The target is a glutaredoxin from Blochmannia, a member of a family of small thiol-disulfide redox proteins.

Target sequence: MSYDIVIYTKKNCPYCDRAKFFLVEQSLIFKEIVLSDDKSDPAYLEMYNRSKGCVTVPQVFINNNHVGGSDDLLKLGRNRKDLEQLLK

The binder is a nanobody that starts from this sequence: QVQLVESGGGSVQAGGSLRLSCAASGNTSSLYRMGWFRQGPGKEREGVASIRLSTGSTYYTDSVKGRFTISQDNAKNTIYLQMNSLKPEDTAMYFCAGVAVLNLNDPSFTVEWYWGRGTQVTVSS

The predicted pose of the binder on its target:
Amino acid sequence: MSYDIVIYTKKNCPYCDRAKFFLVEQSLIFKEIVLSDDKSDPAYLEMYNRSKGCVTVPQVFINNNHVGGSDDLLKLGRNRKDLEQLLK
Amino acid sequence: QVQLVESGGGSVQAGGSLRLSCAASGNTSSLYRMGWFRQGPGKEREGVASIRLSTGSTYYTDSVKGRFTISQDNAKNTIYLQMNSLKPEDTAMYFCAGVAVLNLNDPSFTVEWYWGRGTQVTVSS
């Protein structure tokens, strides 16, 4: 199965750590973009644009679909079939 | 606290092999899972392979399946990545990662990620 997962994170972020842990427990490979504390970091603008306005981490994208943050990811994962549909 | 130290990186021609090692030290009894990520020039850091330390269960990104093998030596608190049939697109800084799960009896258990400093793998055609 081929899929693309991107998560935006920052250091010292318990929600980010839990979101990444959830992904590895689902045997899912992901790309991580770690935001710096510098608001001029282009990755901040990228996250903002892709999420249509979100400014907090984590933000998770599965195959170009914005899942949301940690709570949204875990809610999605409570139904493996919903998660599998996004991975297609 | 956990420290992760990678070794085994280097330069090799396409088709060659390398074996990466990652030794864990410190409070290693809390480690739940270890694995490898890699970051190529101008790219995001991406997962490569992971192993659940208690079961030995593994998974891999599709682009390395059949070529890379992750394994562990529990006595040495060390994991390995055997990389065969290397391709130029495998060129990256390879980072060891470890996941500790703490306070399992807490209503919201805590997770802590640890990272090594990385070891460079360069594959020339």

The site spans a target helix (D17, R18, K20, F21, V24, E25), the following loop (S27 to I29) and a strand (F30 to I33). Numbering is sequential along each chain and follows no antibody scheme. All structures and binding effects here are inferred by computation, not observed. Each design makes a substitution in the nanobody and is compared with the reference, the best design so far.

Binder V111, in CDR3, packs against target D17 and F21. Should V111G go into affinity maturation? No; it is predicted to undermine binding severely. No reliable pose emerges, probably because glycine removes a snugly fitting side chain and loosens the loop.

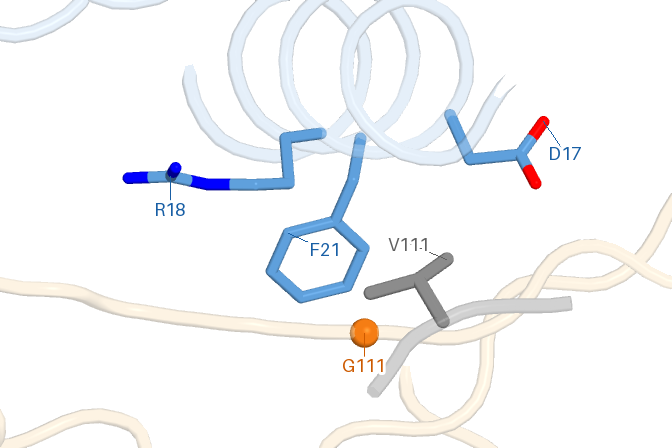
V111G near target D17, R18 and F21, with the old side chain in gray, the new in orange and target residues in blue. Throughout, dashed lines are the polar contacts of just the one model drawn; the text goes by what most predictions agree on, which may be fewer bonds.

Binder F109, also in CDR3, rests against target F21. Does the F109I variant show enhanced predicted affinity over the reference? Yes, enhanced, and it becomes the reference. Isoleucine only grazes target R18, so the contacts do not explain the gain; a smaller, branched side chain may simply suit the loop better.

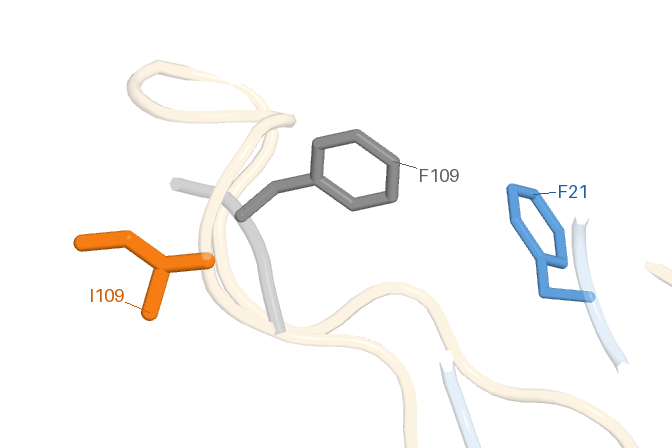
F109I beside target F21.

In CDR2, binder Y59 hydrogen-bonds to the backbone of target V24 and packs against V24, S27 and I29. Would swapping the reference for Y59S improve our hit? No, it is a predicted setback. Serine loses the hydrogen bond and merely brushes S27 and I29, apparently too short to cover the surface as the ring does.

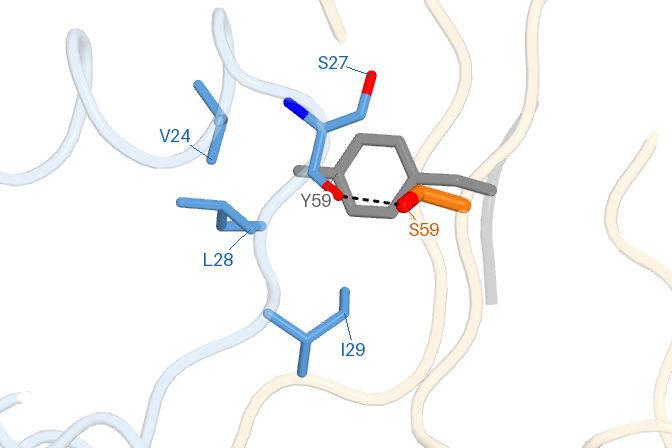
Y59S with target V24, S27, L28 and I29.

V111T puts a hydroxyl in place of a methyl on the binder valine that meets target D17 and F21. Does it belong in the maturation round? No; modelled binding suffers badly, and the complex has no dependable pose. Threonine is nearly valine's shape, which suggests that this spot needs nonpolar character as well as fit.

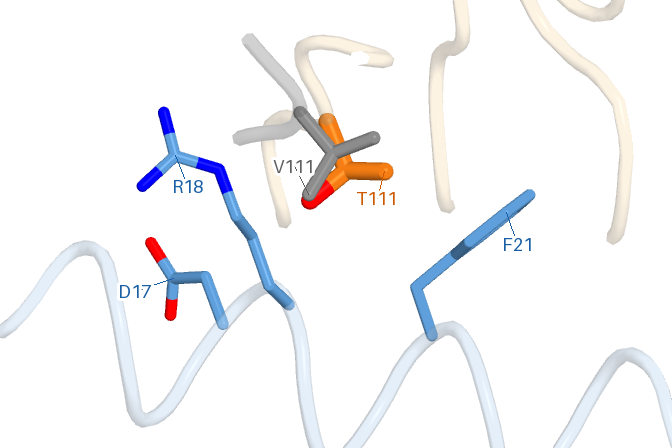
V111T with target D17, R18 and F21.

Binder W113, in CDR3, hydrogen-bonds to the backbone of target D17 and lies against D17, K20 and V24. Is W113Y expected to bind more tightly than the reference? No, much more weakly, with no convincing placement on the target. Tyrosine probably cannot reproduce both the broad face of the indole and the position of its NH donor.

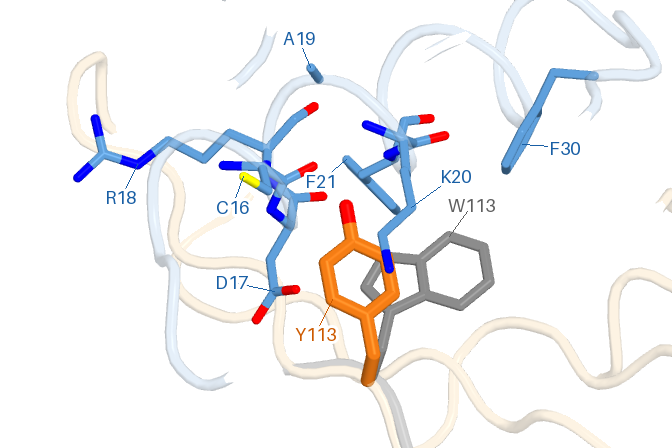
W113Y laid onto the earlier design's pose, near target D17, K20, F21 and F30.

Binder S108, in CDR3, makes only glancing contact with target R18. Would S108D give us a better hit? No, it is a lateral change in predicted binding, and the reference stays. Although aspartate could in principle pair with arginine, it makes no lasting target contact, so this position seems peripheral.

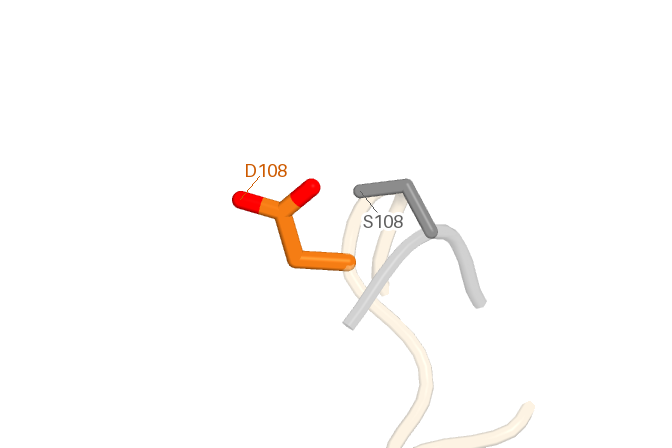
S108D, with no target residue close enough to be drawn.

In CDR1, binder Y32 packs against target F21 and E25 and hydrogen-bonds to E25. Should Y32I be taken into maturation? No; it looks very damaging to computed binding. Isoleucine still meets F21 but loses E25 altogether. The likely problem is that a hydrocarbon has no donor to offer the carboxylate.

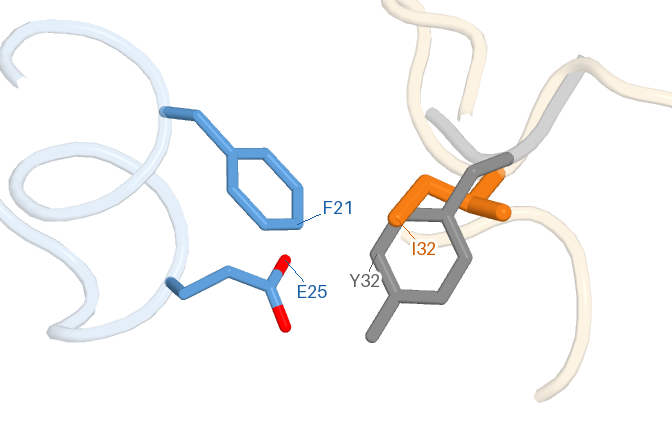
Y32I with target F21 and E25.

Binder R52, in CDR2, is only just in contact with target E25. Does R52Y raise predicted affinity? No, it is greatly diminished, and no trustworthy pose is found. So light a contact hardly explains this, though the positive charge may help near E25, or the rigid ring may fit poorly.

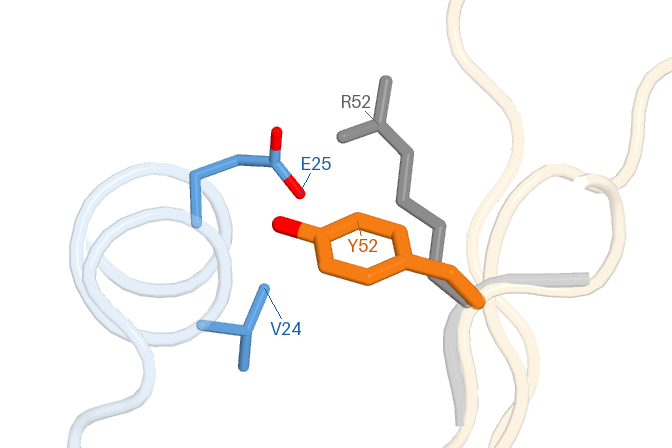
R52Y laid onto the earlier design's pose, near target V24 and E25.

Y59Q replaces the binder tyrosine that covers target V24, S27 and I29 and bonds to the V24 backbone. Would trading the reference for it improve the hit? No, the predicted setback is large. Glutamine keeps the hydrogen bond and the packing on S27, but no longer packs on V24 or I29. Together with Y59S, this suggests that the ring's nonpolar coverage matters, although the contacts do not show why glutamine fares worse than serine.

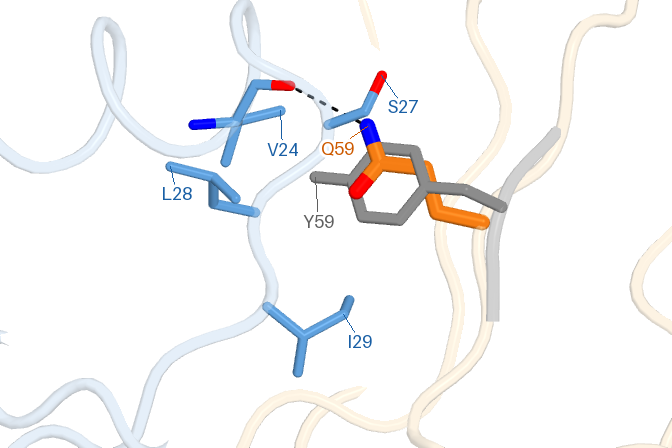
Y59Q with target V24, S27, L28 and I29.

V111R brings a long, positive side chain to where the binder's valine touches target D17 and F21. Is it one for the maturation round? No; it is expected to weaken binding drastically, and no credible pose results. Any attraction to D17 is presumably outweighed by forcing bulk and charge into a small nonpolar space.

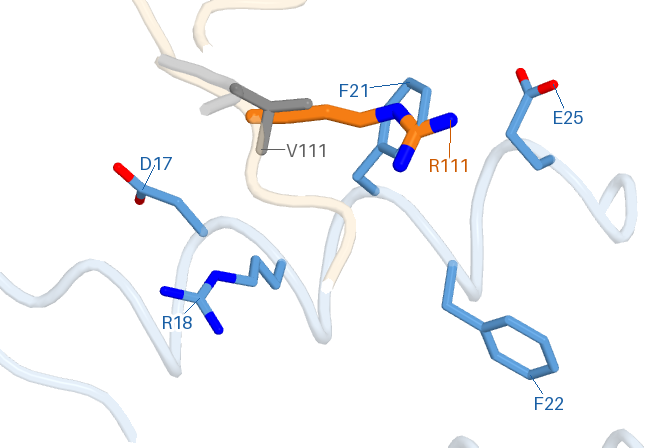
V111R laid onto the earlier design's pose, near target D17, R18, F21 and E25.

Binder V99, in CDR3, also packs against target F21. Does V99E outdo the reference in computed affinity? No, it falls far short and yields no reliable complex. Burying a carboxylate against a phenyl ring would shed its water with little in return, which may account for the loss.

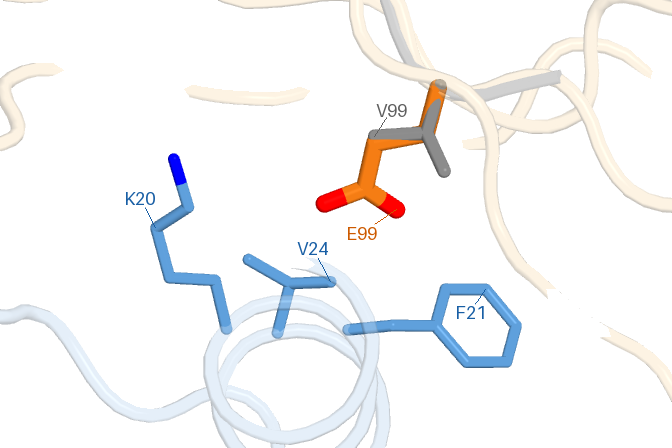
V99E laid onto the earlier design's pose, near target K20, F21 and V24.

Y32H changes the binder tyrosine that packs on target F21 and E25 and hydrogen-bonds to the latter. Would this swap improve our hit? Yes, it is a predicted improvement and becomes the reference, carrying F109I with it. Histidine keeps the F21 packing and the bond to E25, though it no longer packs on E25, and binder Y59 now also reaches target L28. Set beside Y32I, this suggests that the position wants a ring with a donor, and that a compact one fits better.

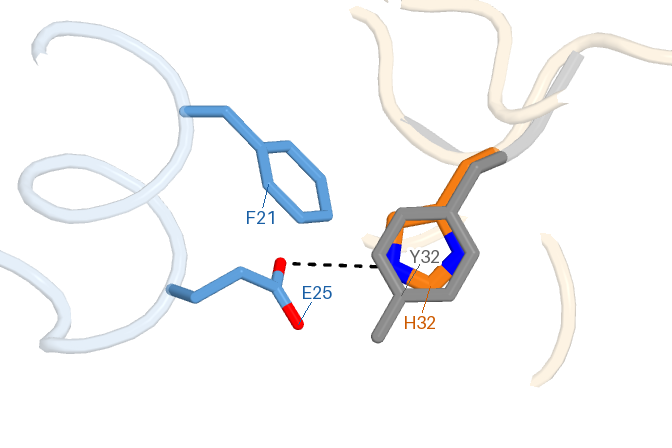
Y32H with target F21 and E25.

Binder E112, in CDR3, lightly brushes target D17. Should E112T go forward into maturation? Yes; it is predicted to boost binding, and joins F109I and Y32H in the reference. Threonine itself still only skims D17, but binder L104 now packs against target F21, and binder I109 against target R18. Removing a negative charge near D17 may relieve repulsion and let the loop settle closer.

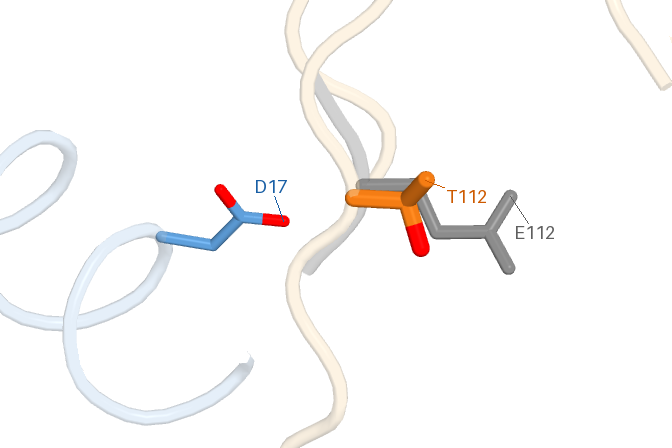
E112T beside target D17.

In this reference, binder V111 packs against target D17, R18 and F21. Does V111T enhance predicted affinity in this setting? No, it is sharply diminished. This time there is a pose, in which threonine keeps only F21. Binder R52 gains a salt bridge to target E25, and binder P107 and S108 pack on F21 and R18 respectively, but the L104–F21 and I109–R18 packing is lost. The hydroxyl seems to unsettle the loop, and the new contacts do not compensate.

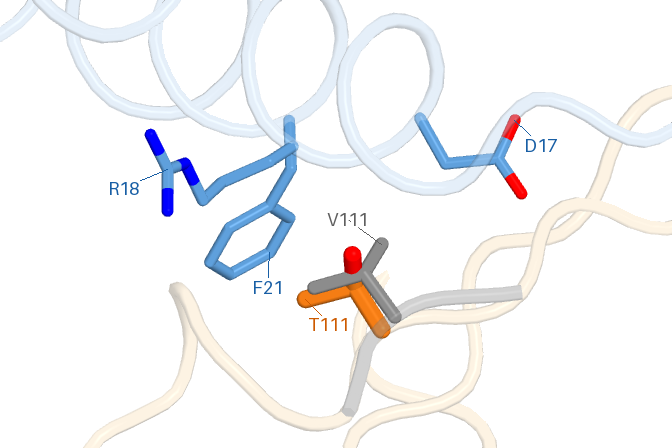
V111T with target D17, R18 and F21.

Binder W113 now lies against target F30 as well as D17, K20 and V24, and still bonds to the D17 backbone. Would W113Y make a better hit of this reference? No, it is a major predicted setback, again without a dependable pose. The gains elsewhere apparently cannot replace the indole's reach and hydrogen bond.

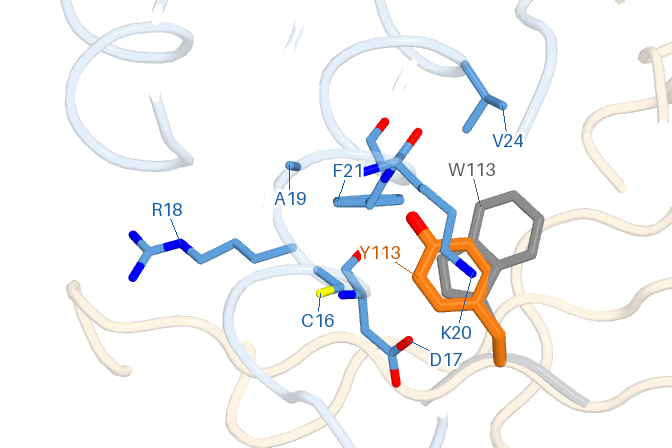
W113Y laid onto the earlier design's pose, near target D17, K20, F21 and V24.

Binder V101, in CDR3, sits against target F21. Should V101P enter the maturation round? No; modelled binding drops steeply. Proline still touches F21, but the pose shifts: binder Y59 loses its packing on target V24, and binder V111 its packing on D17 and R18. Proline's constrained backbone probably reshapes the loop, with effects well beyond its own position.

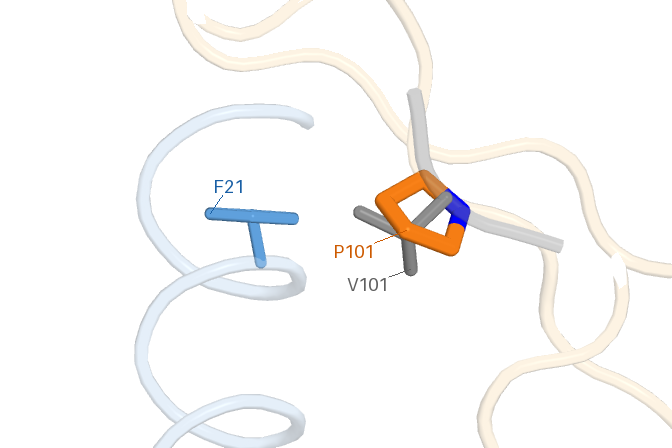
V101P beside target F21, with the old binder laid onto the new pose.

V111F enlarges the binder side chain that nestles against target D17, R18 and F21. Is its predicted affinity higher than the reference's? No, far lower, and no convincing pose is found. Phenylalanine is nonpolar but probably too big. With glycine, threonine and arginine also faring badly, the position appears to select for both size and hydrophobicity.

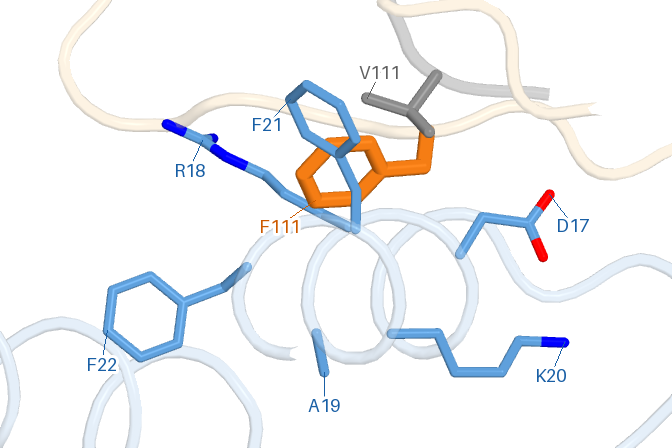
V111F laid onto the earlier design's pose, near target D17, R18, K20 and F21.

The best design overall combines Y32H, F109I and E112T. It is predicted to bind far better than the starting nanobody, and its interface is modelled with confidence.

Final sequence: QVQLVESGGGSVQAGGSLRLSCAASGNTSSLHRMGWFRQGPGKEREGVASIRLSTGSTYYTDSVKGRFTISQDNAKNTIYLQMNSLKPEDTAMYFCAGVAVLNLNDPSITVTWYWGRGTQVTVSS

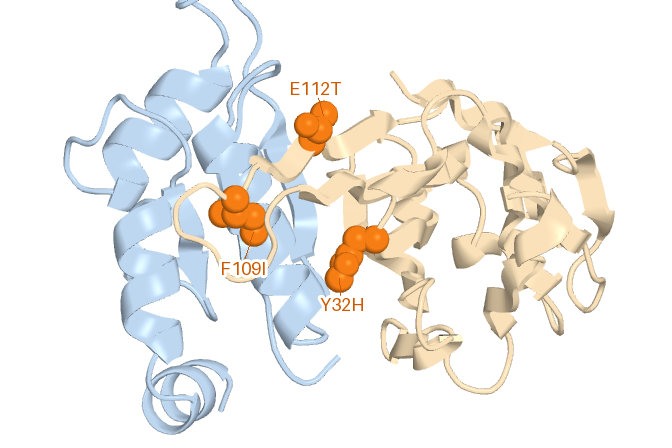
The whole final complex, with the target in pale blue, the binder in pale orange and the side chains that differ from the start as orange spheres.

For this target, the predictions favor a close-fitting nonpolar cluster around its F21, supplied by binder V99, V101, L104, I109 and V111, with valine preferred at 111 over everything tried. They favor tryptophan at binder 113 and tyrosine at 59, each combining broad packing with a hydrogen bond to the target backbone. Target E25 is best met by donors and positive charge: histidine at binder 32, the R33 salt bridge and R52 nearby. Close to target D17, neutral threonine at binder 112 is preferred to glutamate. Framework residues F37, E44, R45, G47 and T61 hold the target from I29 to I33, partly through backbone hydrogen bonds, but their importance is untested.

The predictions argue against polar or charged side chains at binder 99 and 111, shrinking or enlarging 111, and proline at 101. They also disfavor losing the donor at 32, replacing R52 with tyrosine, and giving up the large rings at 59 and 113.